The target is a ribbon-helix-helix protein, CopG domain-containing.

Target sequence: MTSDARFVIISGQESLSDLHEMLLDVDRHLKLSRFALVTLLRRYLEDHISAEGVVDLMEALEMNERVNVDTPRDVGINDVLFELANPEINGDLTKAKALSLIKTLSSKGDGG

Starting nanobody, numbered sequentially along the chain: EVQLVESGGGLVQAGGSLRLSCVASGIISSDNFLAWYRQPPGNERDWVATITPRKKIYADSVKGRFTVSRDNAKNTLYLQMNSLEPEDTATYYCWDIDDNIWGQGTLVTVSS

Predicted complex (target, then binder):
């Protein structure tokens, strides 16, 4: 219980059931990085996961306060998470959107 | 330190063909995702095509007319552009997604 935060780095390869199981341990925190988001979007581009599957994962991560950004700076990870978790607001995930998000996650301050 | 250099651009009449090349100055992993983007005069950069280890993916506007390919032994990405239209006029850029490296672009002008 002391100062040992139980951090597990999300790889971007996890299923929804993996995430749910990992969060059953109430002391466990998950670290979400731009690498994990890019990994997940690559899986979508190669049809290893559906757009709906991406949404489900992002919703699970967005709503849990034990999910932490794992970067020296938040370079839009929270914005991408919101974008992907809320298709009714932000539109459906498409291949073009996935590439645009990867470009954003790969560029510091580059909007272009 | 790896650099990407596009070539093969020029002036072509509508209906014509061009083949663009993007040569890397060093080894690029065969697992990398590579892409072509284009920037029409006065507009933002638009996605054209992406090649992954398993798939070739195209924007709707170029499907059936453009083909992306790569030669890993030569560290070269290609874009074969057929049935060119004036709307294809743009500066074409290659992007190594995994390494987040962009080329400087090659100009394609399609005249009516």
């Amino acid at each position: 219980m002391t100062s040992d935060a139980r951090f597990v780095i999300i790889s971007g390869q996890e299923s929804l059931s993996d995430l749910h199981e990992m969060l059953l341990d109430v002391d466990r925190h998950l670290k979400l990085s731009r690498f994990a988001l890019v990994t997940l979007l690559r899986r979508y581009l190669e049809d290893h996961i559906s757009a709906e599957g991406v949404v489900d994962l992002m919703e699970a991560l967005e709503m849990n306060e034990r999910v932490n950004v794992d970067t020296p700076r938040d370079v839009g990870i929270n914005d991408v998470l919101f974008e992907l978790a809320n298709p009714e607001i932000n539109g459906d995930l498409t291949k073009a959107k996935a590439l645009s998000l990867i470009k954003t996650l790969s560029s510091k301050g580059d909007g272009g | 330190e790896v650099q990407l250099v596009e070539s093969g651009g020029g002036l072509v009449q509508a209906g014509g063909s061009l083949r663009l090349s993007c040569v890397a100055s060093g080894i690029i992993s065969s697992d990398n995702f590579l892409a072509w983007y284009r920037q029409p005069p006065g507009n933002e950069r638009d996605w054209v095509a992406t090649i992954t280890p398993r798939k070739k993916i195209y924007a709707d506007s170029v499907k059936g007319r453009f083909t992306v390919s790569r030669d890993n032994a030569k560290n070269t990405l290609y874009l074969q552009m057929n049935s060119l239209e004036p709307e294809d006029t743009a500066t074409y850029y290659c992007w190594d997604i995994d390494d987040n490296i962009w080329g400087q672009g090659t100009l394609v002008t399609v005249s009516s």

All structures and binding outcomes here are computational estimates, and none has been measured.

## Mutant 1: F33W

The binder's Phe33, in CDR1, rests against the target's Arg42, Leu45 and Glu46. Is F33W predicted to enhance, weaken or preserve affinity?

It enhances predicted affinity. Trp33 meets the same residues, and its larger ring probably covers this stretch of helix more fully. This mutant becomes the reference.

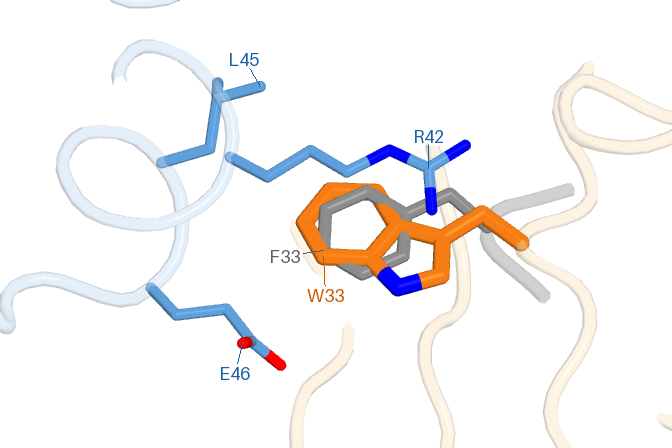
F33W beside target Arg42, Leu45 and Glu46, with the old side chain gray, the new one orange and target residues blue. These views use one predicted model apiece and draw its polar contacts as dashes; the discussion ignores those that don't recur across predictions.

## Mutant 2: R54H, W95L, N100M

The binder's Arg54 (CDR2) forms a salt bridge with target Glu46. In CDR3, Trp95 contacts target Ile102 and Lys103, and Asn100 hydrogen-bonds to target Ser106's backbone. Would these mutations change predicted binding?

Yes, they strengthen it, and all three carry forward. His54 only grazes Glu46, Leu95 meets Ser106, and Met100 lies against target Arg34, Phe35, Val38 and Ser106. Methionine plausibly suits this partly hydrophobic patch, but no mutation can be credited individually.

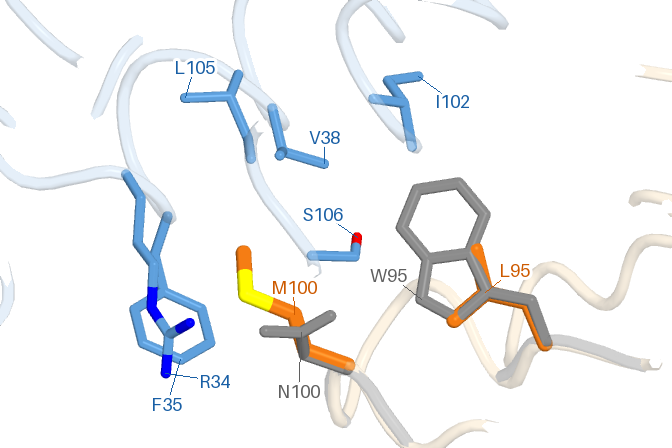
N100M and W95L near target Phe35, Val38, Ile102 and Ser106, with the old binder laid onto the new pose.

## Mutant 3: L95V

The binder's Leu95 sits against target Ser106. Does predicted binding drop with L95V?

Yes, sharply, and the model finds no reliable binding arrangement. Valine is shorter and branches nearer the backbone, so it may leave a gap or distort the base of CDR3.

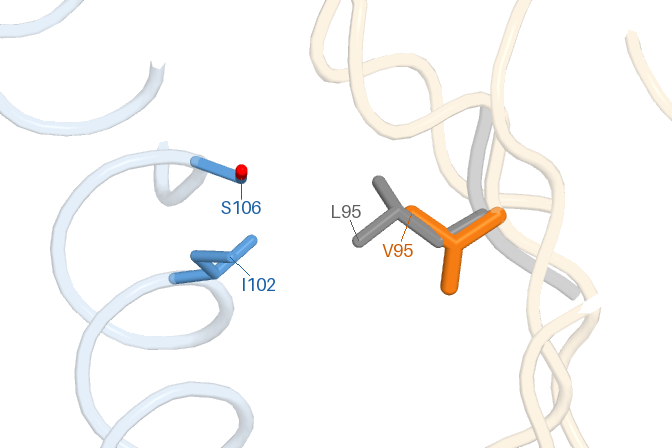
L95V overlaid on the earlier pose, near target Ile102 and Ser106.

## Mutant 4: W33R, T50D, D98L

The binder's Trp33 covers target Arg42, Leu45 and Glu46, Thr50 (CDR2) brushes target Leu99, and Asp98 (CDR3) pairs with Arg42's charge. How do these mutations affect predicted binding?

Very negatively, leaving no credible complex. Arginine beside Arg42, a charge near Leu99 and the lost salt bridge could each contribute. The reference stays.

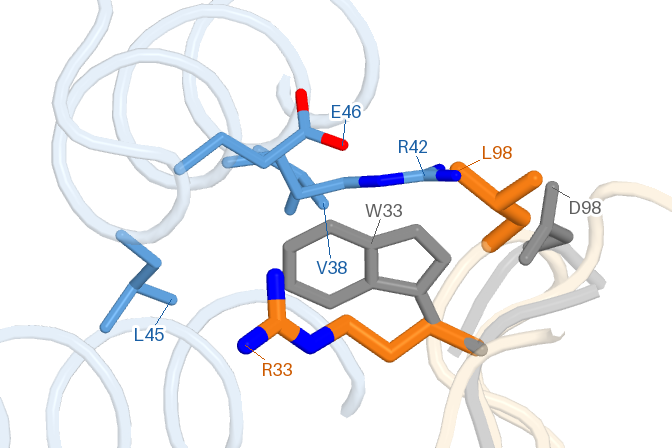
W33R and D98L overlaid on the earlier pose, near target Val38, Arg42, Leu45 and Glu46.

## Mutant 5: W33S

The binder's Trp33 spans target Arg42, Leu45 and Glu46. What would you expect from W33S?

Expect much weaker binding. Ser33 scarcely reaches Arg42 and Glu46, the binder shifts, and its framework Arg45 stops packing against target Lys103. The large ring seems to steady the whole interface.

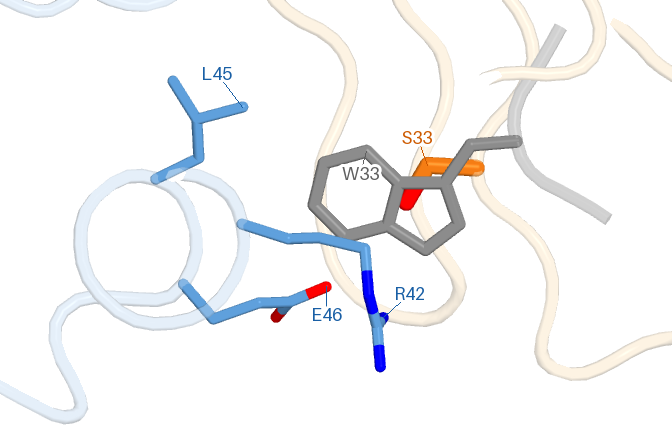
W33S beside target Arg42, Leu45 and Glu46.

## Mutant 6: D98N

The binder's Asp98 makes a salt bridge with target Arg42. Is the predicted effect of D98N enhancing, neutral or detrimental?

It is neutral, so the reference is unchanged. Asn98 only skims target Phe35 and Arg42. The salt bridge appears dispensable, perhaps because pairing charges barely repays the cost of shedding their water.

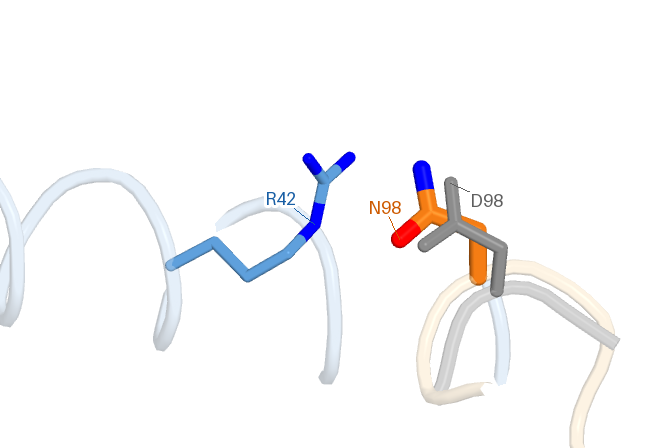
D98N beside target Arg42.

## Mutant 7: I57L, D98Y, M100L

The binder's Ile57 (CDR2) grazes target Leu45, Asp98 pairs with target Arg42, and Met100 covers target Arg34, Phe35, Val38 and Ser106. Would this mutant be predicted to bind differently from the reference?

Yes, far more weakly. Leu57 brushes Leu45 and target Leu99, Tyr98 hydrogen-bonds to Arg42, and Leu100 keeps methionine's partners. The binder's Trp47 loses target Ala96 and its Leu95 loses Ser106, suggesting a poorer fit, but the contacts do not explain so large a fall.

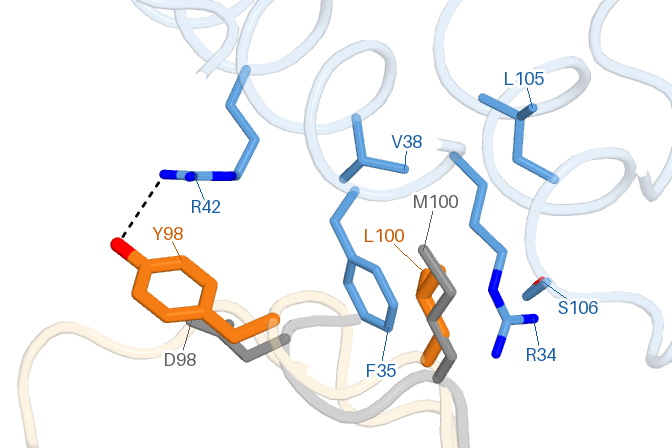
M100L and D98Y near target Arg34, Phe35, Val38, Arg42 and Ser106.

## Mutant 8: D31F, D98N

The binder's Asp31 (CDR1) lies at the edge of target Arg42, while Asp98 bridges to it. Does modelled binding drop with these mutations?

No, it climbs, and this becomes the reference. Asn98 hydrogen-bonds to Arg42, and the binder's Thr52 and His54 gain hydrogen bonds to target Glu46. Phe31 makes no lasting target contact. Since D98N alone is neutral, D31F probably helps indirectly, perhaps by reshaping CDR1, alone or together with Asn98.

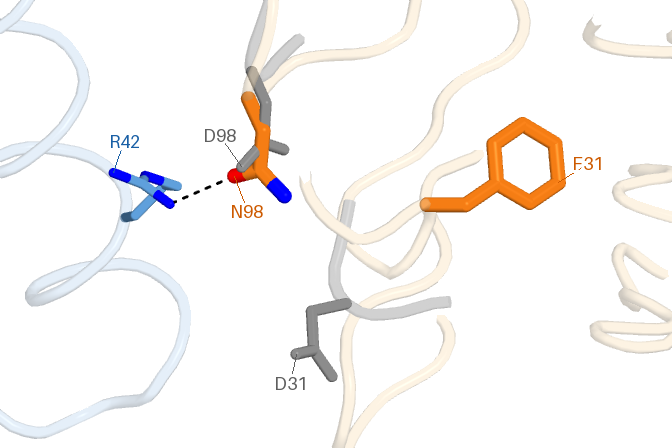
D98N and D31F, with target Arg42.

## Mutant 9: W33R, N98D

The binder's Trp33 lies over target Arg42, Leu45 and Glu46, and Asn98 hydrogen-bonds to Arg42. How is predicted binding affected?

It suffers badly, with no dependable placement of the binder. Earlier references tolerate Asp98, so suspicion falls on Arg33, which replaces a flat ring with a positive charge beside Arg42.

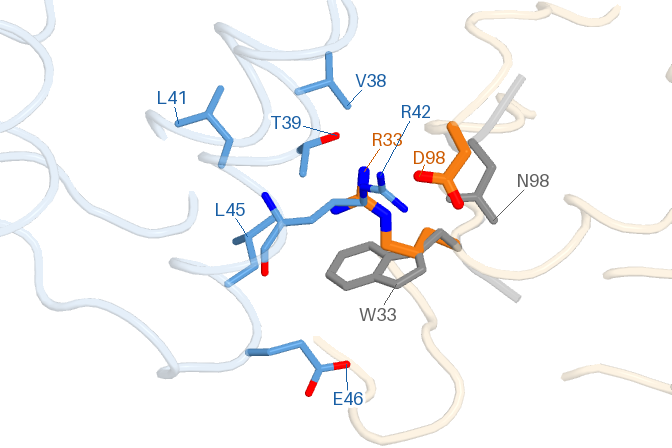
W33R and N98D overlaid on the earlier pose, near target Arg42, Leu45 and Glu46.

## Mutant 10: W33F, H54Y, M100N

The binder's Trp33 contacts target Arg42, Leu45 and Glu46, His54 hydrogen-bonds to Glu46, and Met100 occupies the patch around target Phe35. What should these mutations do?

Expect binding to weaken greatly, as no convincing complex emerges. A smaller ring at 33, a bulkier one at 54 and a polar residue at 100 may all disturb the fit.

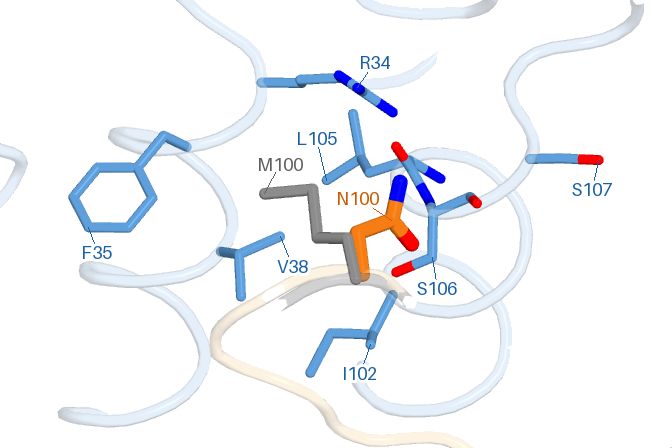
M100N overlaid on the earlier pose, near target Arg34, Phe35, Val38 and Ser106.

## Mutant 11: D99N

The binder's Asp99, in CDR3, has no persistent contact with the target. Is D99N predicted to be helpful, neutral or detrimental?

It is strongly detrimental, and the model cannot place the binder with confidence. Contacts offer no explanation, though the aspartate might support the loop's shape or the charge balance near a basic target surface.

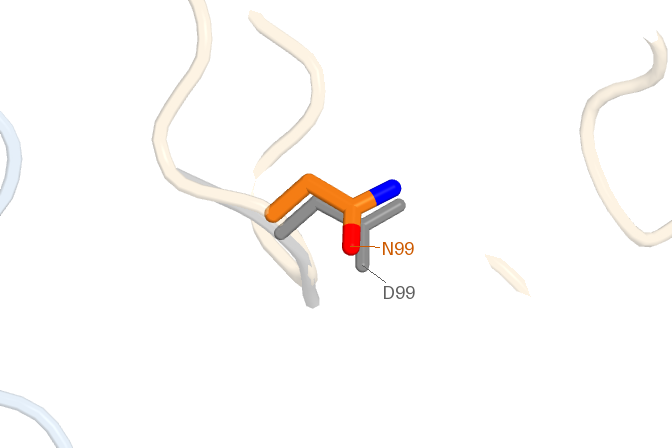
D99N, with no target residue close enough to draw.

## Mutant 12: W33F, H54Y

The binder's Trp33 and His54 both touch target Glu46, and Trp33 also meets target Arg42 and Leu45. Would predicted binding differ from the reference's?

Yes, it is far weaker, without a trustworthy pose even though Met100 remains. The first mutant suggests that phenylalanine costs something at 33, but tyrosine's share is unresolved.

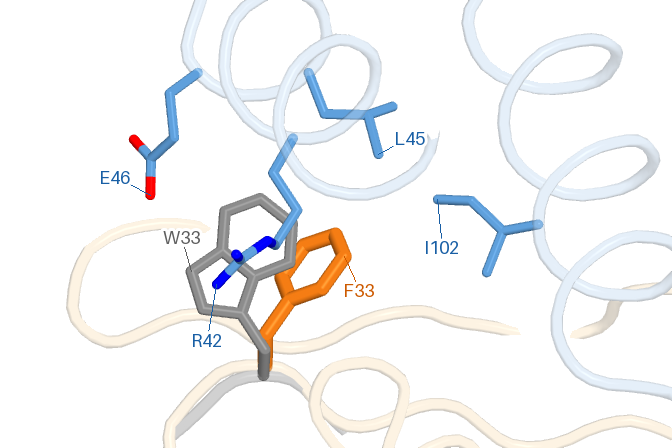
W33F overlaid on the earlier pose, near target Arg42, Leu45 and Glu46.

## Mutant 13: W33L, M100N

The binder's Trp33 rests on the target helix around Leu45, and Met100 reaches target Arg34, Phe35, Val38 and Ser106. Does predicted binding fall?

Yes, steeply, and no reliable complex forms. Leucine is hydrophobic but lacks tryptophan's broad face, and asparagine offers less nonpolar surface than methionine. Either loss could be responsible.

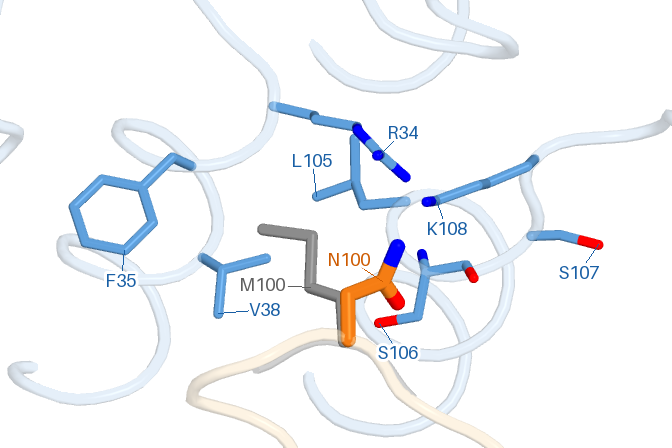
M100N overlaid on the earlier pose, near target Arg34, Phe35, Val38 and Ser106.

## Mutant 14: T50L, T52Q, I57Y

In the binder's CDR2, Thr50 contacts target Leu99, Thr52 hydrogen-bonds to target Glu46, and Ile57 skims target Leu45 and Lys95. How does modelled binding respond?

Very negatively. Leu50 keeps Leu99, but Gln52 only grazes Leu45, and Tyr57 only Lys95. The binder's positions 52, 54 and 55 all lose their hold on Glu46, so the larger side chains may push the loop away.

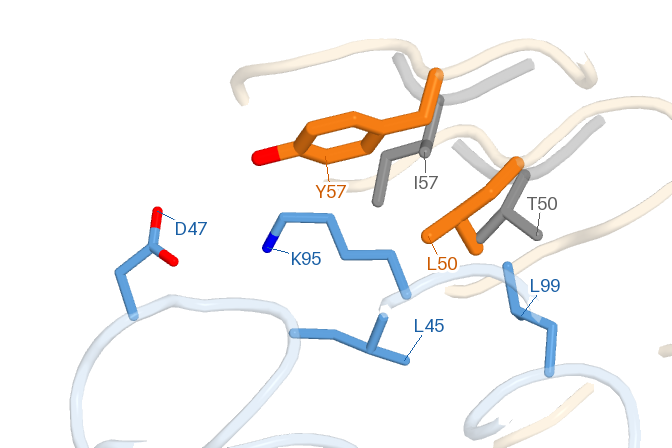
I57Y and T50L near target Leu45, Asp47, Lys95 and Leu99.

## Mutant 15: W33F, H54R, M100N

The binder's Trp33 covers target Arg42, Leu45 and Glu46, His54 bonds to Glu46, and Met100 lies by target Phe35 and Val38. What would you expect from restoring their starting residues?

Expect far weaker binding, with no well-defined pose. All three are compatible with the starting complex, so their effect apparently depends on the binder's other mutations, at 31, 95 and 98.

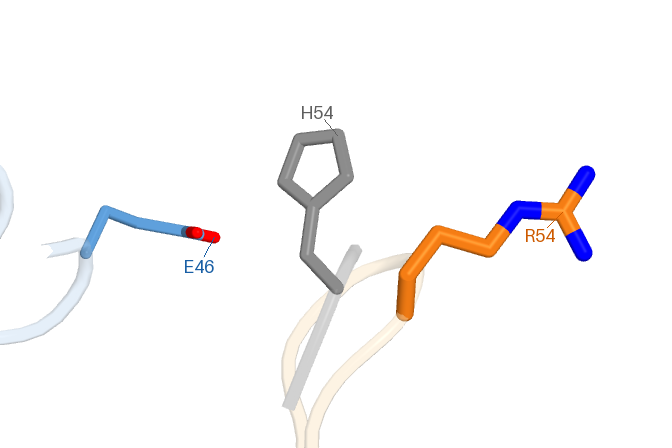
H54R overlaid on the earlier pose, beside target Glu46.

## Mutant 16: T50M, N98Q

The binder's Thr50 touches target Leu99, and Asn98 hydrogen-bonds to target Arg42. Is this pair of mutations predicted to enhance, weaken or preserve affinity?

It weakens predicted affinity. Met50 reaches target Leu45 as well as Leu99, but Gln98 touches Arg42 without a hydrogen bond, and the binder's Lys55 slips off target Glu46. Either longer side chain may spoil the fit.

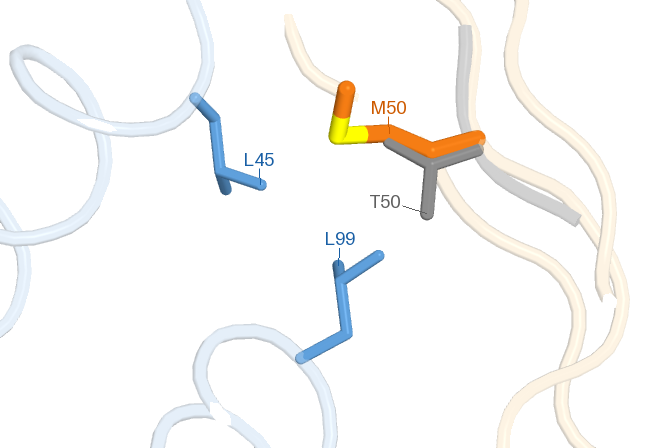
T50M beside target Leu45 and Leu99.

## Mutant 17: I97E, N98L

In the binder's CDR3, Ile97 nestles against target Arg42 and Ile102, and Asn98 hydrogen-bonds to Arg42. Would these mutations alter predicted binding?

Yes, it becomes far weaker, and no credible arrangement remains. Glutamate might pair with Arg42, but it probably brings charge against hydrophobic Ile102, while leucine's side chain cannot hydrogen-bond. The two effects cannot be separated.

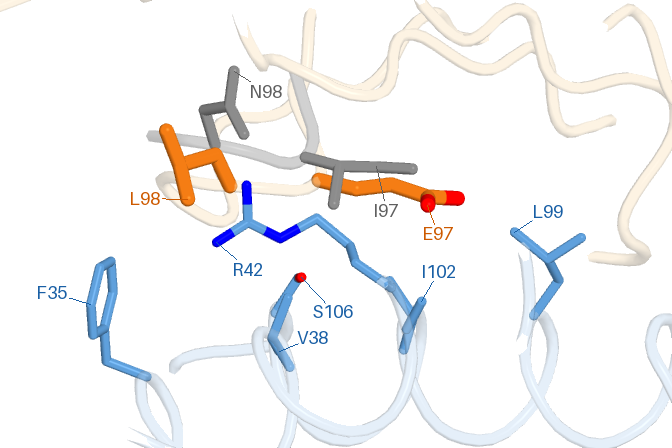
I97E and N98L overlaid on the earlier pose, near target Val38, Arg42 and Ile102.

## What the predictions favor

The best design is mutant 8, carrying D31F, F33W, R54H, W95L, D98N and N100M. Its modelled interface is confident, and it is predicted to bind far better than the starting nanobody.

Final sequence: EVQLVESGGGLVQAGGSLRLSCVASGIISSFNWLAWYRQPPGNERDWVATITPHKKIYADSVKGRFTVSRDNAKNTLYLQMNSLEPEDTATYYCLDINDMIWGQGTLVTVSS

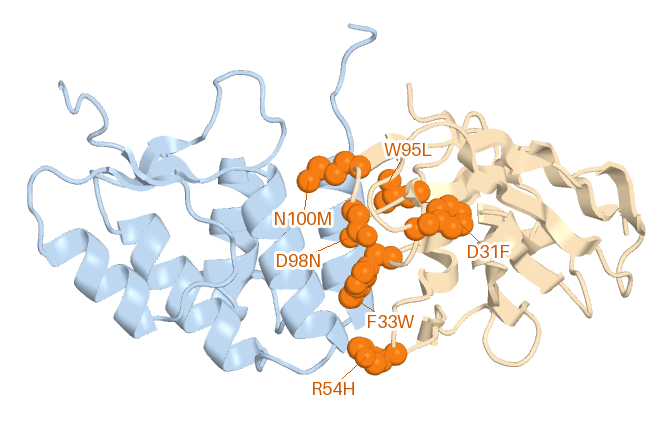
The final complex, with the target pale blue, the binder pale orange and side chains that differ from the start as orange spheres.

The predictions favor a broad aromatic ring at binder position 33, with tryptophan covering target Arg42, Leu45 and Glu46. In CDR3, they favor nonpolar side chains: Leu95 against target Ser106, Ile97 against Arg42 and Ile102, and Met100 over the Phe35 and Val38 patch, although 97 and 100 are never changed alone. Position 98 accepts aspartate or asparagine beside Arg42.

In CDR2, the favored design keeps a compact Thr50 against target Leu99, hydrogen bonds from Thr52 and His54 to target Glu46, and a salt bridge from Lys55 to target Asp47. Its framework residues Tyr37, Glu44, Arg45, Trp47 and Trp102 hold the target helix from Ala96 to Ser106, though none is varied.

The predictions argue against a smaller or positively charged residue at binder position 33, valine at 95, and combinations that add bulk at 50, 52, 57 or 98. They also favor keeping Phe31 and Asp99, which appear to matter without steadily touching the target.